# Minibinder designs against the glycine cleavage system H protein of the Leishmania donovani species complex

Target sequence: MQCEDEITIGISSYAQENLGDVVYVSLPQVGDTVKAKDVIGEVESVKATSNVYSPVDGTITAVNENLKDQPGLVNQSPEEKGWLIKVKCSEIPKGLMDEAAYKKFLE

Starting binder sequence: MSIEEALEELKEFVKEDPNAAPVYNAFMEFFEALKGGASKAELEELWRRINRAMNAYRTKSKEYKRIIRILLVKLYFEMQQ

The two are predicted to dock like this:
């Protein structure tokens, strides 16, 4: 599967109901490189701290700046205003170099 | 652990990492306003400032994270009263 799209990461309406009131959200920096299953954020609620994981290898392209001072948007508008992070999937450069040159470039 | 005890622990943490001072100051401003009977609207504005200060400060310290979680939960509860 070719991964060229930007993926928006959020908390579903069902999941936020189980969290309780969200009081703080930790977001990554735009430009950070991440691997699938990396912890890329944290959600602090009255009930618990919950990790946010990246579903893909990629680069952080956006964070929801509104959550930096209005974390309750996760509860109030989970599927619209309460999105957290956008990640663009990684691609290996095509035809740019052979395998040996590719490893040297990445080192 | 009480709010006052957590604030004192955060103050001590700032001595070891002065970059955390804006977070401590934001929590203290909120707490002083709470004790002085500030309106919910005033407390909500100060809560926004706490969140912004925390977002401007990065650490992997487990001690900091423990202290902050105590303060966030306890002060949020007080604001909802």
């Amino acid at each position: 599967m070719q991964c060229e799209d930007e993926i928006t990461i959020g908390i579903s309406s069902y999941a936020q109901e189980n969290l309780g009131d969200v009081v703080y959200v930790s977001l990554p920096q735009v430009g950070d490189t991440v691997k699938a299953k990396d912890v890329i954020g944290e959600v602090e609620s009255v009930k618990a701290t919950s990790n946010v994981y990246s579903p893909v290898d990629g680069t952080i392209t956006a964070v929801n700046e509104n959550l930096k001072d209005q974390p309750g948007l996760v509860n109030q508008s989970p599927e619209e205003k309460g999105w957290l992070i956008k990640v663009k999937c990684s691609e290996i450069p095509k035809g740019l170099m052979d395998e040996a040159a590719y490893k040297k470039f990445l080192e | 652990m009480s709010i006052e005890e957590a604030l004192e622990e955060l103050k001590e943490f700032v001595k070891e990492d002065p970059n955390a001072a804006p977070v401590y100051n934001a929590f203290m401003e909120f707490f002083e306003a709470l004790k002085g009977g500030a309106s919910k609207a005033e407390l909500e504005e100060l809560w926004r400032r706490i969140n912004r200060a925390m977002n401007a400060y990065r650490t992997k310290s487990k001690e900091y994270k423990r202290i902050i979680r105590i303060l966030l939960v306890k002060l949020y509860f007080e604001m909802q009263q």

All structures and binding outcomes described here were computed, not measured.

## Binder Arg69 and the target's Glu44 region

The first design changed binder Arg58 to His and Arg69 to Phe. In the starting binder, the initial baseline, Arg58 sat in a loop and hydrogen-bonded to the backbone of target Leu27. Arg69, on helix 4, formed a salt bridge with target Glu44, hydrogen-bonded to the Ser45 backbone and lay against Ala48. This variant lost much of its predicted affinity. It could not be placed reliably on the target, possibly because phenylalanine supplies neither arginine's charge nor its hydrogen bonds.

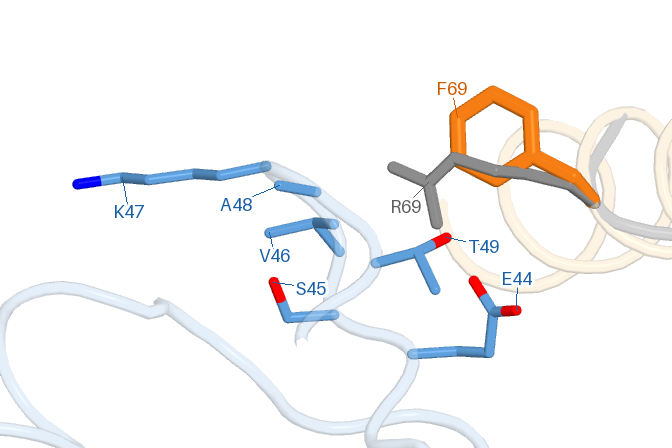
Binder Arg69 to Phe, overlaid on the baseline pose, with the old side chain gray, the new one orange and target Glu44 through Thr49 blue. Throughout, dashed lines are the polar contacts of just the one model drawn; the text goes by what most predictions agree on, which may be fewer bonds.

The next design changed binder Arg52 to Lys and Arg69 to Glu. Arg52, on helix 3, had formed a salt bridge with target Asp69, as Arg69 had with target Glu44. The pair was a large predicted loss for binding. No dependable complex emerged, and repulsion between the new glutamate and target Glu44 may have contributed.

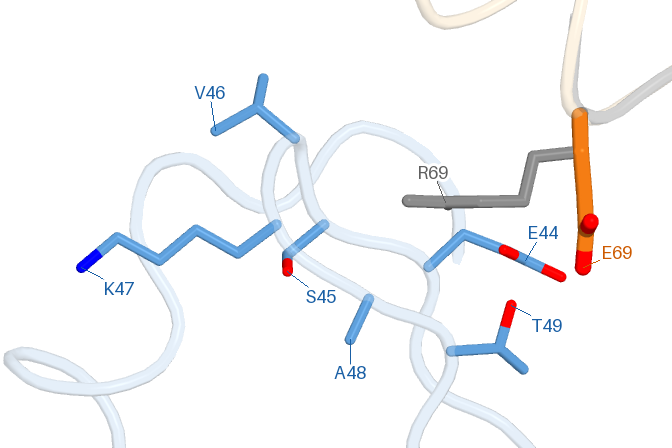
Binder Arg69 to Glu, overlaid on the baseline pose beside target Glu44 through Thr49.

Binder Arg58 to Gln and Arg69 to Ser put neutral polar groups where the arginines had reached target Leu27 and Glu44. Binding dropped sharply, per the model, and the binder's position was uncertain. Serine was probably too short to stand in for Arg69, though either substitution could have been responsible.

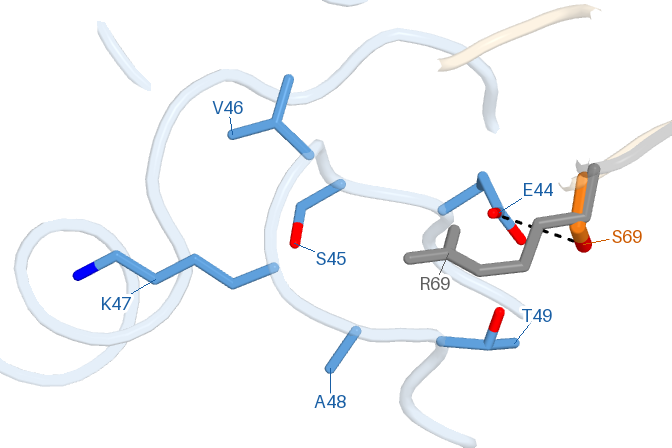
Binder Arg69 to Ser, with target Glu44 through Thr49.

## Around target Asp69, Val23 and Tyr24

Binder Arg48 to Trp and Leu72 to Phe replaced a helix 3 residue resting on target Asp69 and a helix 4 residue covering target Val23 and Tyr24. The model said this greatly weakened the interface. It gave no trustworthy arrangement, so crowding by the bulkier rings was only a possible explanation.

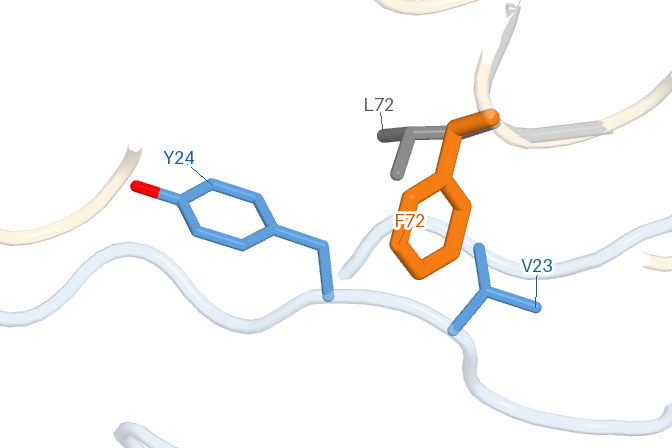
Binder Leu72 to Phe, superimposed on the baseline pose at target Val23 and Tyr24.

Another design changed binder Arg48, beside target Asp69, to Asn, and Lys65 to Tyr. Lys65, on helix 4, had made a salt bridge with target Glu42. The variant was predicted to lose a great deal of affinity and had no clear binding mode. Both substitutions removed positive charge near acidic target residues, which plausibly reduced attraction.

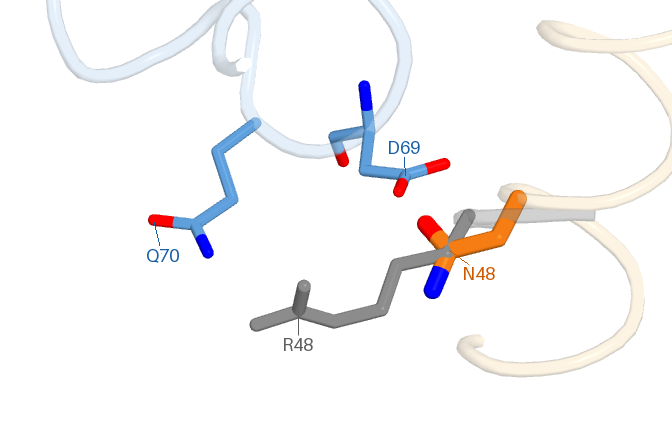
Binder Arg48 to Asn, with target Asp69 and Gln70.

Binder Arg48 to Phe and Arg52 to Lys altered both arginines that met target Asp69. Together they were a predicted loss for binding, though a less severe one. Phe48 lay against target Asp69 and Gln70, and binder Asn55 gained a hydrogen bond to the target's Val25 backbone. Lys52, however, only grazed target Lys68 and Asp69, and the salt bridge was gone. This suggested that arginine's reach and broad charged tip mattered as well as its charge.

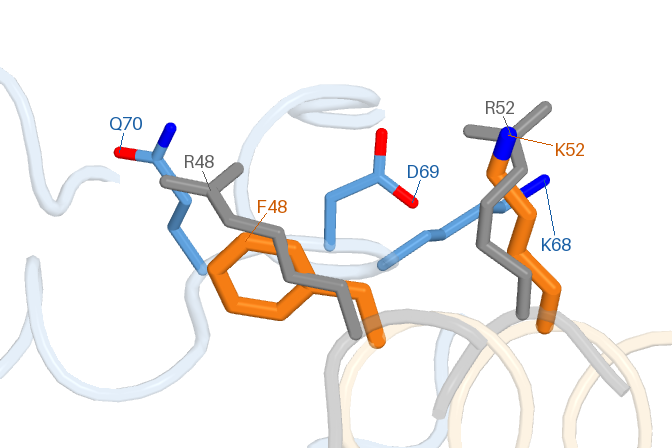
Binder Arg48 to Phe and Arg52 to Lys, with target Lys68, Asp69 and Gln70.

Binder Arg48 to Lys, next to target Asp69, was tried with Leu72 to Phe, over target Val23 and Tyr24. Modelled binding fell steeply, leaving no reliable placement. Both designs containing Phe72 had now fared poorly, even with the charge at position 48 retained. That hinted at limited room for the ring, although it was never tested alone.

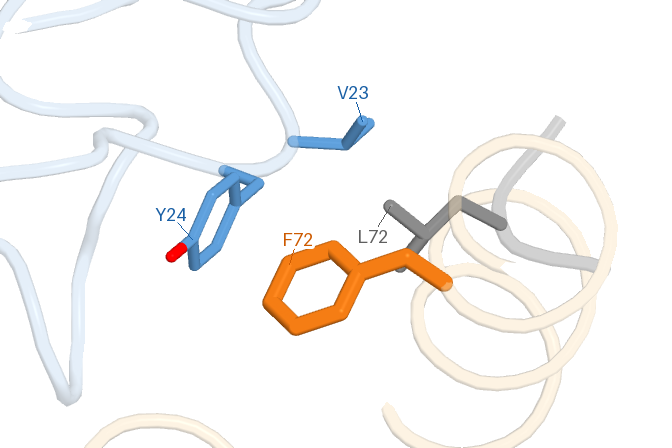
Binder Leu72 to Phe, with target Val23 and Tyr24.

## The target's Asp21, Val23 and Val46 surface

On helix 4, binder Lys65 to Arg was combined with Tyr76 to Phe. Lys65 had paired with target Glu42, while Tyr76 had hydrogen-bonded to target Asp21 and nestled among Asp21, Val23 and Val46. The model indicated a weaker interface. Arg65 kept the salt bridge, and Phe76 still touched target Asp21 and Val23 but lost the hydrogen bond and the Val46 contact. The missing hydroxyl was therefore the likelier cause.

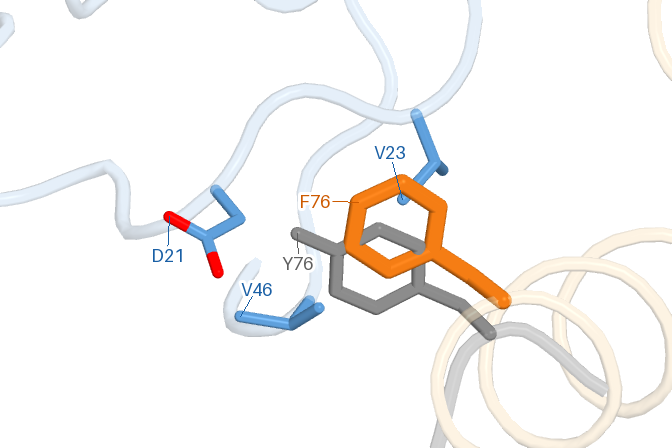
Binder Tyr76 to Phe, with target Asp21, Val23 and Val46.

Binder Asn51 to Trp came with Arg69 to Trp. Asn51, on helix 3, had hydrogen-bonded to the target's Val23 backbone and touched Pro71, and Arg69 was the partner of target Glu44. This variant lost heavily in predicted affinity. Its contacts could not be assigned, but large neutral rings probably suited these polar sites poorly.

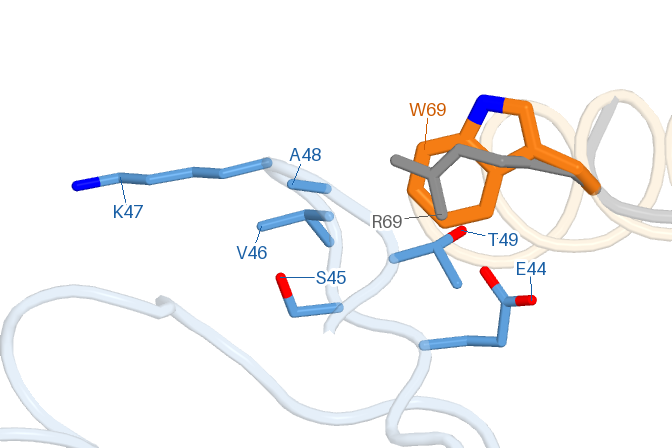
Binder Arg69 to Trp, superimposed on the baseline pose beside target Glu44 through Thr49.

Next came binder Arg58 to Ile and Val73 to His. Arg58 had bonded to the target's Leu27 backbone, whereas Val73, on helix 4, only brushed target Ser45 and Val46. The combination was a major loss for computed binding, without a well-defined complex. Isoleucine's side chain cannot donate a hydrogen bond, and histidine may have been too large or polar beside target Val46.

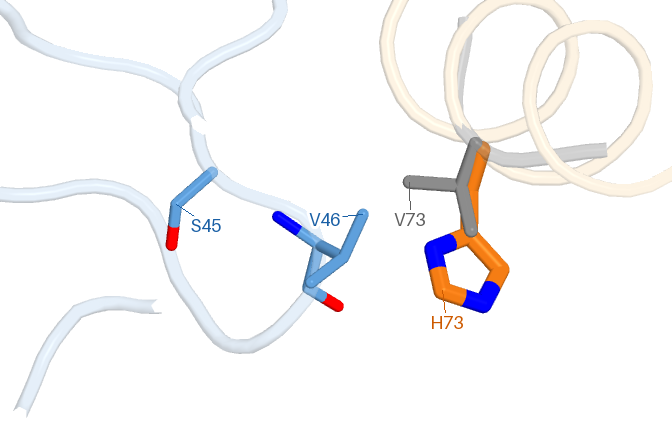
Binder Val73 to His, overlaid on the baseline pose at target Ser45 and Val46.

Binder Asn51 to Asp and Lys65 to Arg changed the partners of the target's Val23 backbone and Glu42, respectively. Binding dropped markedly, per the model, and the geometry was unresolved. Because Arg65 had preserved its salt bridge earlier, suspicion fell on Asp51, which lacks asparagine's donor group and brought negative charge toward an acidic surface.

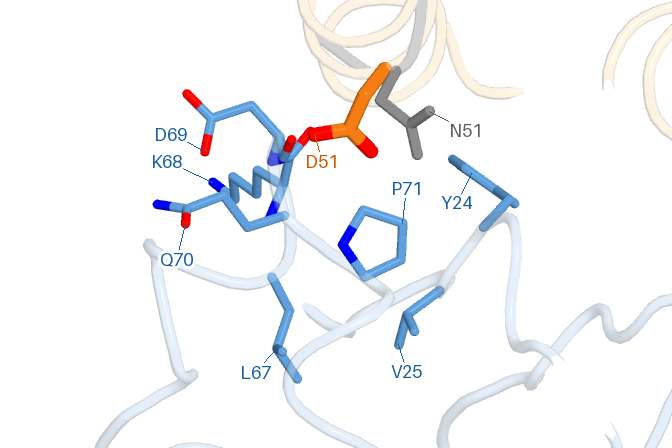
Binder Asn51 to Asp, overlaid on the baseline pose with target Tyr24, Val25 and Leu67 through Pro71.

Binder Phe31 to Tyr, on helix 2, and Phe77 to Leu, on helix 4, replaced residues with no consistent target contact. The model said the pair strengthened the interface, and this design became the baseline. Tyr31 still made no lasting contact, and Leu77 only skimmed target Val46, so the contacts did not explain the gain.

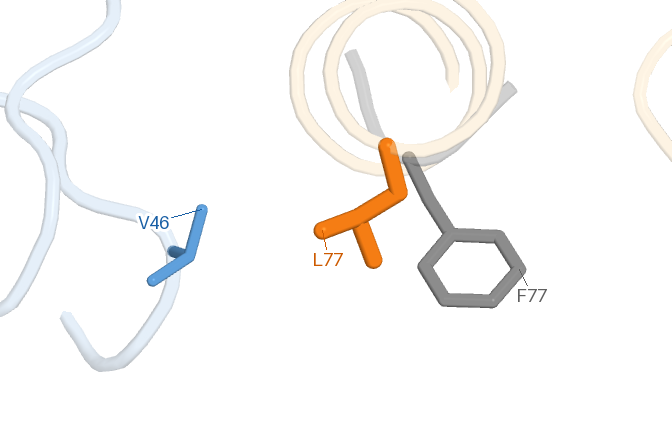
Binder Phe77 to Leu, with target Val46.

## Binder helix 3, from target Asp69 to Tyr24 and Val23

On the new baseline, binder Arg48 to Asn was paired with Arg52 to Gly. Both arginines had leaned on target Asp69, with Arg52 adding its salt bridge and a hydrogen bond between its own backbone and that of target Lys68. The change was a large predicted loss for binding, and no credible placement was found. Losing the charge pairing was a likely factor, and glycine may also have loosened the helix.

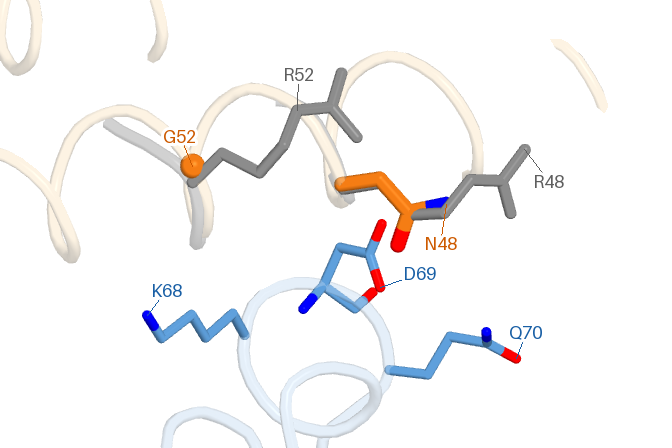
Binder Arg48 to Asn and Arg52 to Gly, superimposed on the baseline pose at target Lys68, Asp69 and Gln70.

Binder Met54 to Thr and Arg58 to Leu were then tried. Met54 had rested against target Tyr24, and Arg58 still bonded to the target's Leu27 backbone. Predicted binding fell far below the baseline, with the binder's orientation in doubt. Short, branched threonine may have covered the tyrosine poorly, but every design that replaced Arg58 had suffered similarly.

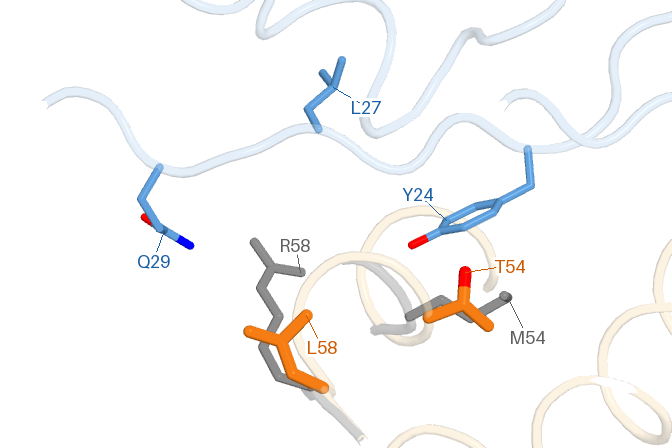
Binder Met54 to Thr and Arg58 to Leu, overlaid on the baseline pose with target Tyr24, Leu27 and Gln29.

Binder Met54 to Trp and Asn55 to His changed neighbours that both touched target Tyr24, with Asn55 also reaching target Lys68. The model indicated a stronger interface, and both substitutions entered the baseline. The new rings kept those contacts, His55 hydrogen-bonded to the target's Val25 backbone, and binder Val73 and Leu77 settled against target Val46. These gains apparently outweighed the loss of hydrogen bonds from binder Asn51 and Arg58 to the target backbone.

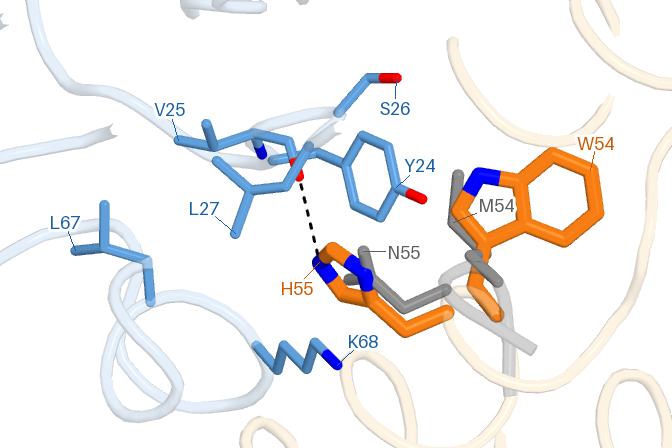
Binder Asn55 to His and Met54 to Trp, with target Tyr24 through Leu27, Leu67 and Lys68.

Binder Trp47 to Phe and Trp54 to Leu shrank the side chains lying on target Val23 and Tyr24, respectively. The variant gained predicted affinity and became the baseline. Both contacts survived, binder Asn51 regained its bond to the target's Val23 backbone, and binder His55 added one to the target's Lys68 backbone. Binder Arg48 lost its packing against target Gln70, as did binder Leu77 against target Val46. The smaller hydrophobic groups may have let helix 3 seat better, though their effects were not separated.

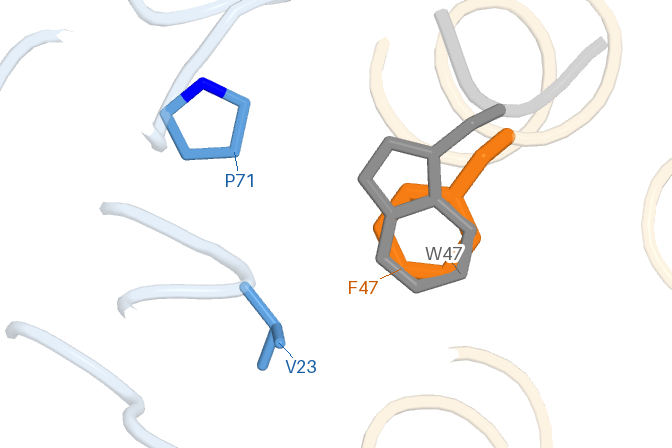
Binder Trp47 to Phe, with target Val23 and Pro71.

## The whole interface

That last design was the best overall, with far better predicted binding than the start. It carried Phe31 to Tyr, Trp47 to Phe, Met54 to Leu, Asn55 to His and Phe77 to Leu, and its interface was modelled with confidence.

Final binder sequence: MSIEEALEELKEFVKEDPNAAPVYNAFMEFYEALKGGASKAELEELFRRINRALHAYRTKSKEYKRIIRILLVKLYLEMQQ

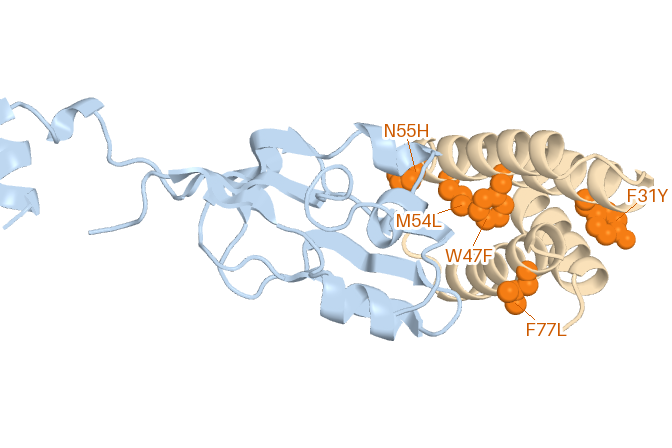
The final complex, with the target pale blue, the binder pale orange and side chains that differ from the start as orange spheres.

The predictions favored hydrophobic cover of moderate size over target Val23 and Tyr24, supplied by binder Phe47, Leu54 and Leu72, with Val73 against target Val46. Around this patch they favored hydrogen-bonding side chains: binder Asn51 to the target's Val23 backbone, His55 to its Val25 and Lys68 backbones, and Tyr76 to its Asp21. The acidic edges were best matched by arginine, with binder Arg48 and Arg52 at target Asp69 and binder Arg69 at target Glu44.

The predictions disfavored designs that replaced those arginines, put an acid at binder position 51 or 69, enlarged Leu72 to Phe or removed the Tyr76 hydroxyl. Designs replacing binder Arg58 or Lys65 also fared worse, although neither residue was among the final contacts. Since substitutions always came in pairs, each single-position preference remained an inference.